Client: The target is a GDP-mannose pyrophosphatase from Planctomycetota, or possibly one domain of it: MTEPSTETVYEGRFLRIDRRGAWEYAARTNARGGVAVIALHDDGRIVLVEQHRPPVDAFVVEPPAGLSGDTDDSESLLESARRELEEETGYTARAWQRLETAYASPGMTDEAITFFLARGLTKTGKGGGVDAENITVHEVPLDDLPRWLAARGGPIDMKLYAGLFAASAAIEDESSHEHHHD

The starting design is a 67-residue minibinder: RELTFREIKSLLLYASPEEAREAVKSQSPEEAREFLLRGGFLAALNPEVRERQPEVIEEVREIAKKD

Structure prediction before any mutation:
């Protein structure tokens, strides 16, 4: 069978545009994929970040997130998630659970994001990102989150919603187990 | 004992404020934190939960701070 070949139509420093059949899409030149962290305080606050995103020219609220495999091939997805959480927010966490992997926008890019749930947070650094990053950290009670987002009125990264759904499912499974059997 | 998602949802949606307050007032700080986490997800994902019992959630938040 004739299968559409993939060709690179444009290659920049950080992104290339490939074509497969009739589809043009973006791929990263130097990373295996992305990670995102749903980081929860024990009292039900979620840790979010806000930064300027040049492609949309706006400050965007997101879960902590970043790339894996761009500087160290041996870094696991979990190691990437731990690093991004600490760099962006200053938090480390004692408990980690890998959640789902999902595509960001498969009609436009091949990028996949792996989500992690992080609990048992301890502030161990200043956060705020590295290099040219200037990241603001927000700590928002989950019960206030929709009101908080609406009051800000600004754009939101959809990773927040996907992560919330995945984390809710993980926490629900935990709580439906009645606990420690006797 | 810890309350399940279903029990917390029922409390936040259908109990009177007095019944809801009574159900939570004797929680330990740890139980209150679990309530906030589970109830927080319910509130984040369900508008009806957010609107019915804000004072009870605030009381639980105060309990969770003890310790």
């Amino acid at each position: 069978m004739t299968e559409p070949s993939t060709e690179t139509v444009y290659e920049g420093r950080f992104l290339r545009i490939d074509r497969r059949g009739a589809w043009e899409y973006a791929a990263r030149t130097n990373a295996r994929g992305g990670v995102a962290v749903i980081a929860l305080h024990d009292d039900g606050r979620i840790v979010l970040v806000e930064q300027h995103r040049p492609p949309v020219d706006a400050f965007v609220v997101e879960p902590p997130a970043g790339l894996s495999g761009d500087t160290d091939d041996s870094e696991s997805l979990l190691e990437s998630a731990r690093r991004e959480l600490e760099e962006e927010t200053g938090y480390t966490a004692r408990a980690w659970q890998r959640l789902e992997t999902a595509y960001a926008s498969p009609g436009m890019t091949d990028e996949a994001i792996t989500f992690f749930l992080a609990r048992g947070l301890t502030k161990t650094g200043k956060g705020g990102g590295v290099d040219a990053e200037n990241i603001t950290v927000h700590e928002v009670p989950l019960d206030d989150l929709p009101r908080w987002l609406a009051a800000r009125g600004g754009p939101i990264d959809m990773k927040l919603y996907a992560g919330l759904f995945a984390a809710s499912a993980a926490i629900e499974d935990e709580s439906s187990h009645e606990h420690h059997h006797d | 004992r810890e309350l399940t998602f279903r029990e917390i949802k029922s409390l936040l949606l259908y109990a009177s404020p007095e019944e809801a307050r009574e159900a939570v007032k004797s929680q330990s700080p740890e139980e209150a934190r679990e309530f906030l986490l589970r109830g927080g997800f319910l509130a984040a994902l369900n508008p009806e939960v957010r609107e019915r019992q804000p004072e009870v959630i605030e009381e639980v938040r105060e309990i969770a701070k003890k310790d």

Where does it sit?

Consultant: All structures and outcomes here are computed from models of the complex, not measured. The binder's third helix lies across a largely nonpolar target patch of Leu40, Leu142, Ala167, Ser168 and Ile171, edged by Asp42, Asp43, Arg119 and Asp143. Its fourth helix reaches the target's Pro141, Asp143 and Pro146. Each binder mutant is compared with the parent, the best design so far.

Client: Is G40E with R61H an improvement or a regression?

Consultant: A large predicted regression, with no reliable placement on the target. Binder Gly40 grazes target Leu142 and Asp143, so glutamate may bring crowding and charge repulsion. Binder Arg61 rests on target Pro141 and forms a salt bridge with Asp143, which histidine is unlikely to keep. Either mutation could be responsible.

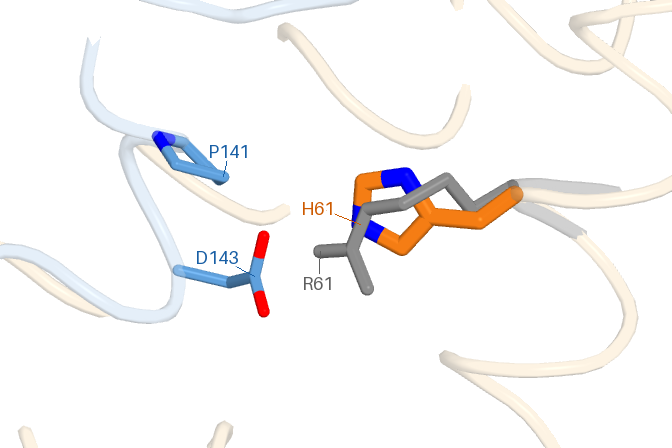
R61H overlaid on the parent's pose near target Pro141 and Asp143, with the old side chain gray, the new one orange and target residues blue. The close-ups each come from a single predicted structure, whose polar contacts are dashed; the discussion ignores those that don't recur across predictions.

Client: Would L37Y with R38N leave binding unaffected?

Consultant: No, predicted binding drops sharply, and the pose becomes uncertain. In the third helix, binder Leu37 lies against target Leu40 and Ile171, while Arg38 brushes Ile171 and Ser175. Tyrosine may be too bulky there, though the pair leaves the cause open.

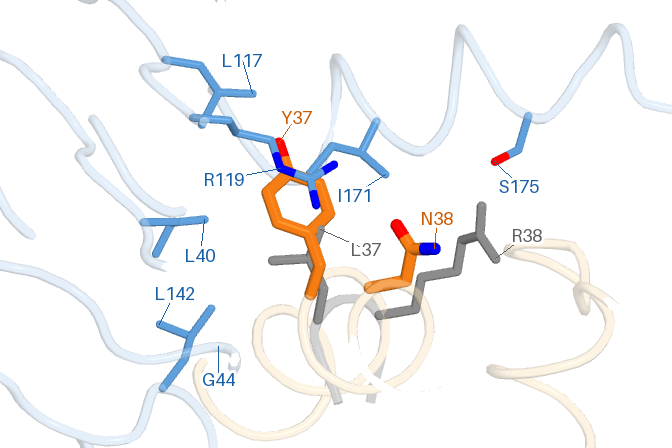
L37Y and R38N near target Leu40, Arg119, Ile171 and Ser175.

Client: Is G40Y with F41K likely to gain or lose affinity?

Consultant: Likely to lose a great deal, and no convincing complex emerges. Binder Phe41 covers the target's nonpolar patch. Lysine would put a charge in that greasy spot, while tyrosine adds a ring where glycine has no side chain.

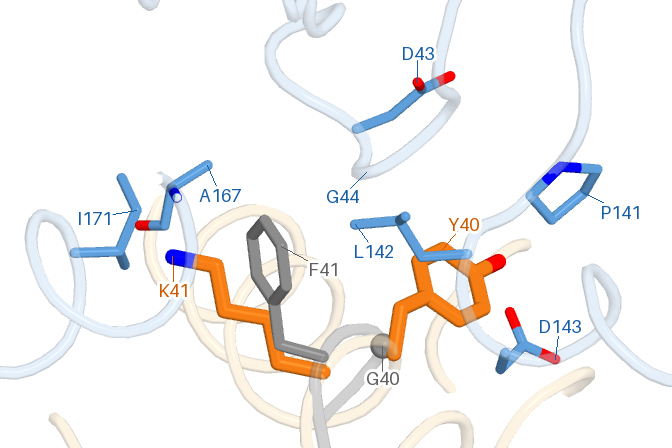
F41K and G40Y overlaid on the parent's pose near target Leu142, Asp143, Ala167 and Ile171.

Client: Does G40F alone improve the fit?

Consultant: No, predicted binding worsens greatly, again without a dependable pose. Even an uncharged ring fails at binder position 40, suggesting that the helix passes too close to target Leu142 and Asp143 to admit bulk.

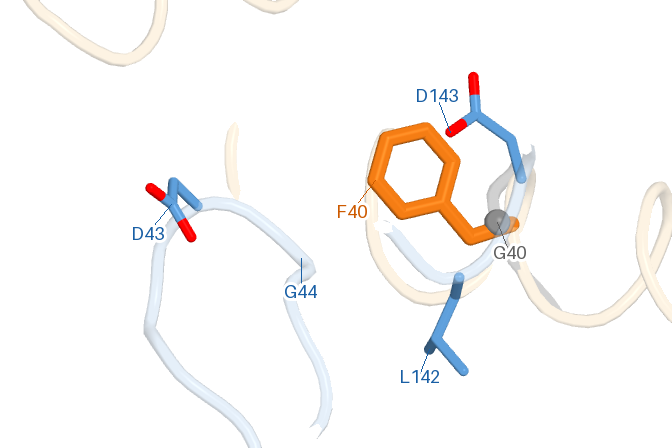
G40F near target Asp43, Gly44, Leu142 and Asp143.

Client: How does L37I compare with the parent?

Consultant: It is a predicted improvement and becomes the parent. Binder residue 37 trades contact with target Leu40 and Ile171 for Asp42. Binder Arg38 gains a salt bridge to target Glu174, while binder Arg33 leaves target Asp43. Isoleucine branches nearer the backbone and may seat the helix differently, but the contacts give no clear explanation.

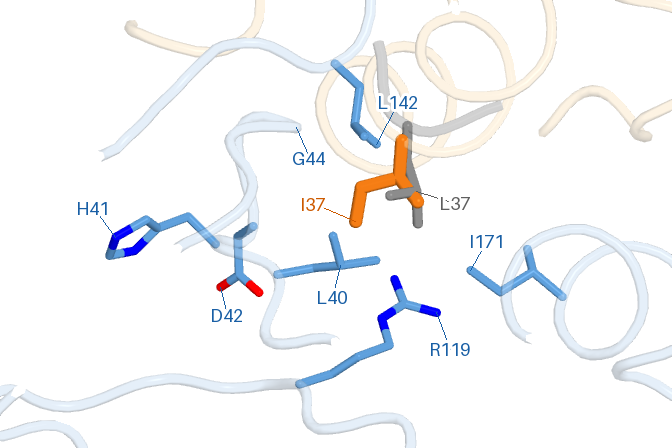
L37I near target Leu40, Asp42 and Ile171.

Client: Would binding stay the same with A44L and L45F?

Consultant: No, it is predicted to rise, and both are carried forward. In the third helix, binder Ala44 only skims target Leu142 and Pro146, whereas leucine nestles against Leu145, Pro146 and Leu164. Binder Leu45 grazes target Ser168, whereas phenylalanine lies on Leu164 and Ser168. Burying more nonpolar surface probably outweighs losing binder Arg38's salt bridge, though neither mutation can take the credit alone.

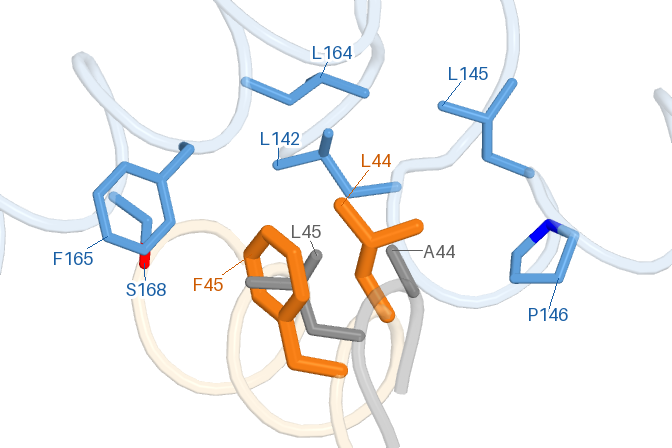
A44L and L45F near target Leu145, Pro146, Leu164 and Ser168.

Client: Should R38Y with F45T gain or lose affinity?

Consultant: It is expected to lose heavily. Binder Tyr38 settles on target Ile171 and Ser175, which arginine only brushes, but Thr45 gives up phenylalanine's hold on target Leu164 and Ser168. That lost packing is a plausible cause, as is removing a positive charge near target Glu174.

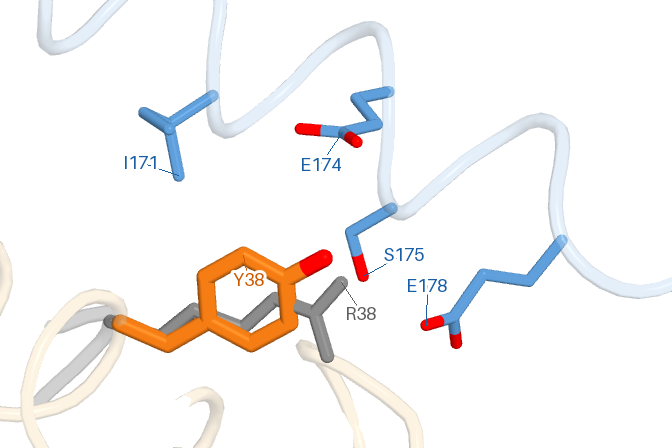
R38Y near target Ile171, Glu174, Ser175 and Glu178.

Client: Does F41M make the interface more complementary?

Consultant: No, predicted binding is about unchanged, so the parent stays. Binder Phe41 now spans target Leu40, Leu142, Leu164, Ala167, Ser168 and Ile171. Methionine keeps only Leu142 and Ser168, yet a long, flexible nonpolar chain apparently fills enough of the space.

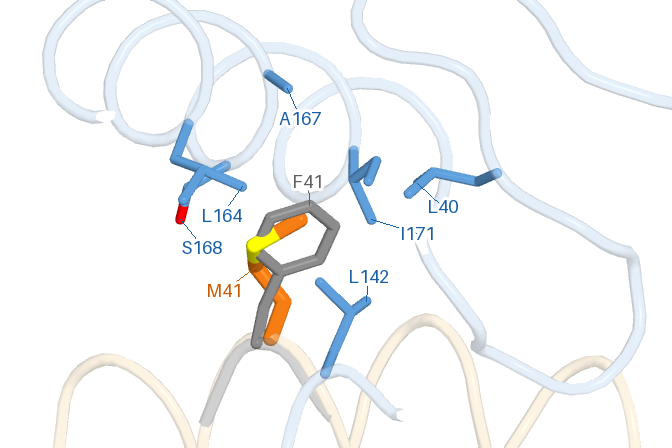
F41M near target Leu40, Leu142, Ser168 and Ile171.

Client: Is R50Q with I57V a step forward or back?

Consultant: A long step back in the predictions, leaving the binder without a trustworthy position. In the fourth helix, binder Arg50 leans on target Pro146 and Ile57 on Asp143. Shortening both may weaken that support, and glutamine also removes a positive charge near an acidic edge.

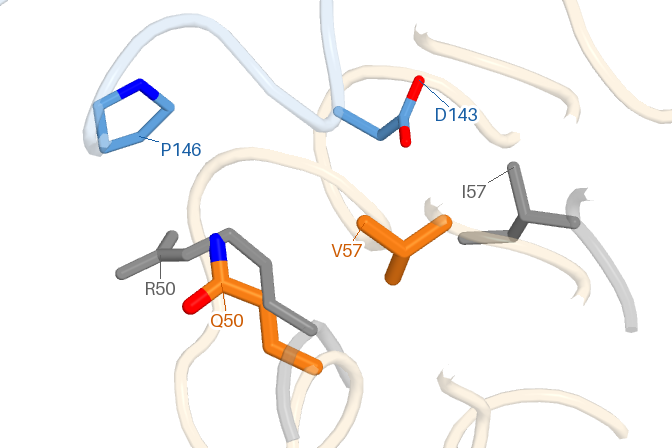
R50Q and I57V overlaid on the parent's pose near target Asp143 and Pro146.

Client: Is binding indifferent to I37Y?

Consultant: No, it is predicted to fall steeply. In the current parent, binder Ile37 rests on target Ile171. Tyrosine reaches Leu40 and Arg119 as well, so touching more of the target is no guarantee of a better fit. The ring may disturb how the helix sits, which would also fit the earlier L37Y mutant.

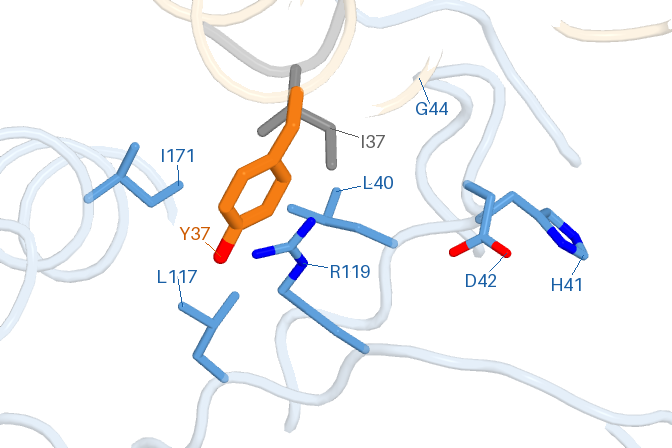
I37Y near target Leu40, Arg119 and Ile171.

Client: Is E2L likely to gain or lose affinity?

Consultant: Likely neither; predicted affinity holds, and the parent is kept. Neither glutamate nor leucine makes lasting contact with the target from the binder's N-terminal loop.

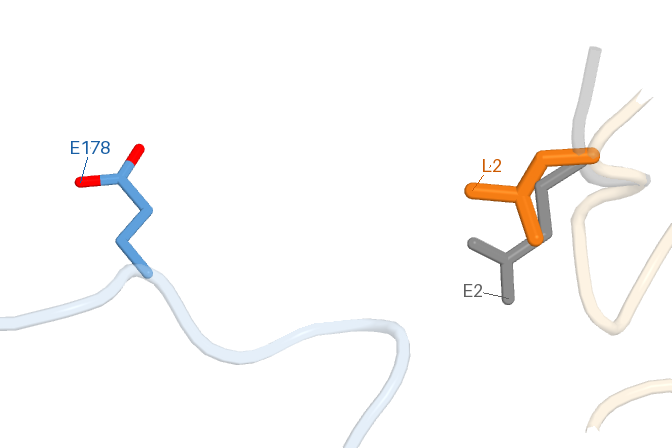
E2L near target Glu178.

Client: Do F45W and R50T improve complementarity?

Consultant: No, modelled binding worsens. Despite its size, binder Trp45 loses target Leu164 and only skims Ser168, perhaps because the larger ring cannot lie as phenylalanine does. Binder residue 50 also switches from target Pro146 to Asp143, so the blame may be shared.

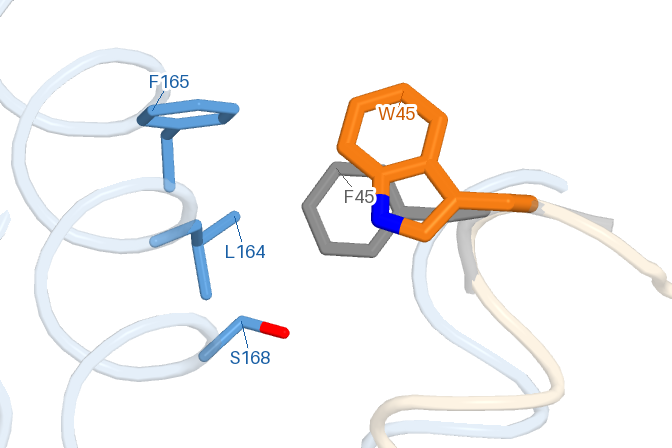
F45W near target Leu164, Phe165 and Ser168.

Client: Is R50G with R61K better or worse than the parent?

Consultant: Worse, by prediction. Binder Gly50 loses the contact with target Pro146, and Lys61 fails to keep the salt bridge to target Asp143. Lysine preserves the charge but may lack arginine's reach, and glycine may also loosen the helix.

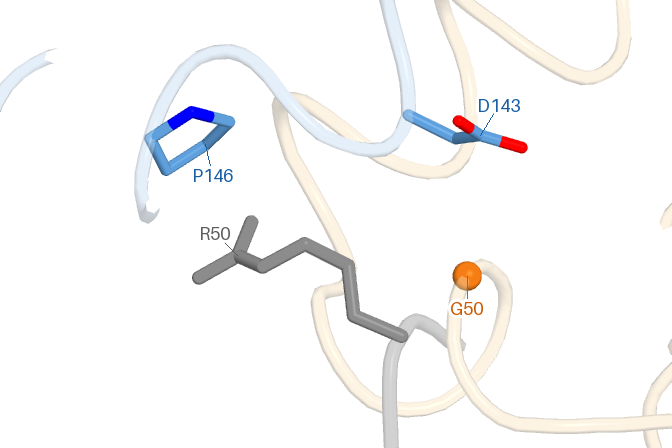
R50G near target Asp143 and Pro146.

Client: Would F41V leave binding as it is?

Consultant: No, it is expected to drop. Of the patch that binder Phe41 covers, valine retains only target Ser168 and Ile171. Unlike methionine, it misses Leu142, suggesting that this position needs length as well as nonpolar character.

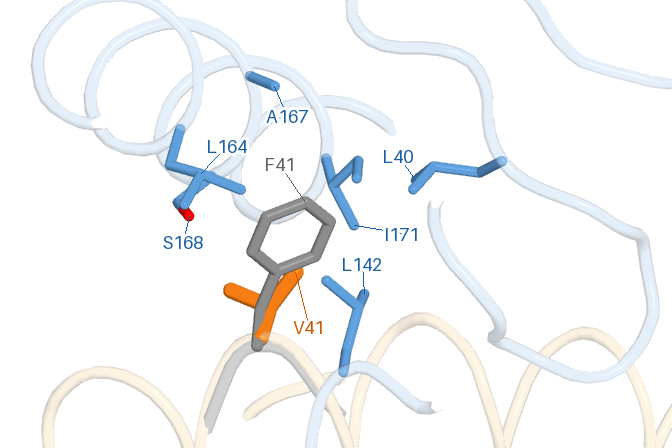
F41V near target Leu40, Leu142, Ser168 and Ile171.

Client: Which way is affinity likely to move with G40W?

Consultant: Far down, in the predictions, with no credible docking. Replacing binder Gly40 with the largest side chain probably crowds target Leu142 and Asp143, as phenylalanine seems to.

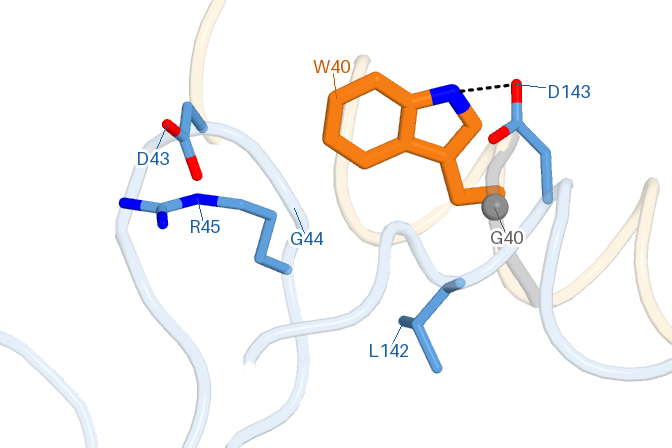
G40W near target Asp43, Gly44, Leu142 and Asp143.

Client: Does I37K with R50I give a better fit?

Consultant: No, predicted binding is much worse, and the placement is unreliable. Binder Lys37 would replace nonpolar contact with target Ile171 by a positive charge near target Arg119. Binder Ile50 also removes the arginine resting on target Pro146, so the effects cannot be separated.

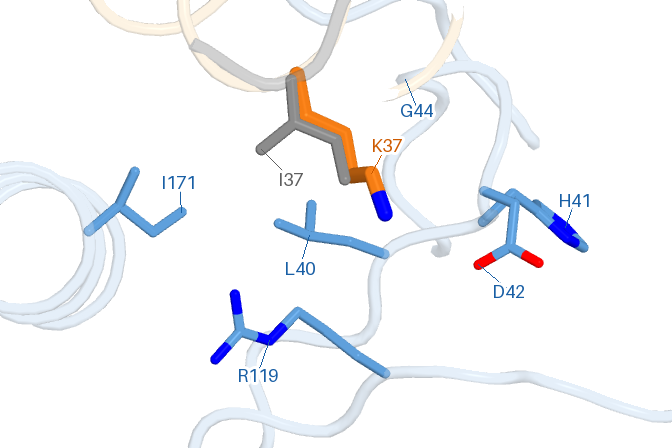
I37K near target Leu40, Asp42, Arg119 and Ile171.

Client: Is R52K with Q53M an improvement or a regression?

Consultant: A predicted improvement, and both are kept. In the fourth helix, binder residue 52 makes no lasting target contact before or after. Binder Met53 lies against target Asp143, which glutamine does not, and binder Arg38 regains its salt bridge to target Glu174. The added packing may help, but neither mutation is tested alone.

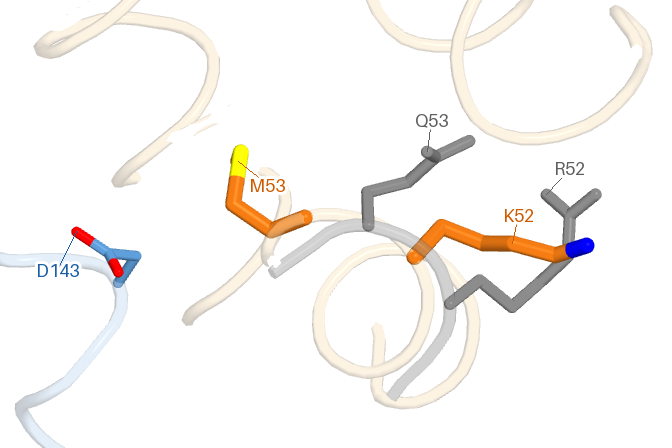
Q53M and R52K near target Asp143.

Client: Which design comes out best overall?

Consultant: That mutant, carrying L37I, A44L, L45F, R52K and Q53M. It is predicted to bind far better than the starting design, with a confidently modelled interface.

Its sequence is: RELTFREIKSLLLYASPEEAREAVKSQSPEEAREFLIRGGFLALFNPEVREKMPEVIEEVREIAKKD

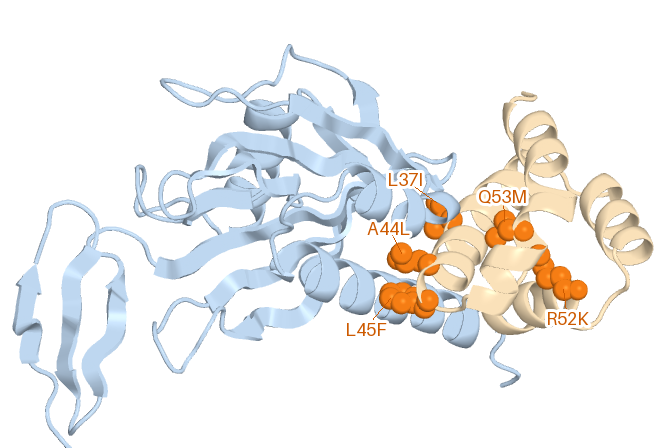
The whole final complex, with the target pale blue, the binder pale orange and side chains that differ from the start as orange spheres.

Client: So what does this target want from a binder?

Consultant: The predictions favor a nonpolar face on the binder's third helix, sized to fit. Position 41 needs a large hydrophobic side chain, phenylalanine or methionine, over the patch around target Leu142 and Ser168. Binder Leu44 and Phe45 together extend that cover to target Leu145, Pro146 and Leu164. Isoleucine is preferred at binder position 37, and glycine at 40, where only much larger replacements are tested.

Around the edge, the favored design pairs binder Glu34 with target Arg119, Arg38 with Glu174, and Arg61 with Asp143. Binder Arg50 rests on target Pro146, and Met53 on Asp143. Every mutant replacing one of those binder arginines fares worse, though always alongside another mutation.

The predictions argue against bulk at binder position 40, tyrosine at 37 and valine at 41. With less certainty, because the evidence comes from paired mutations, they also disfavor lysine at 37 or 41 and threonine or tryptophan at 45.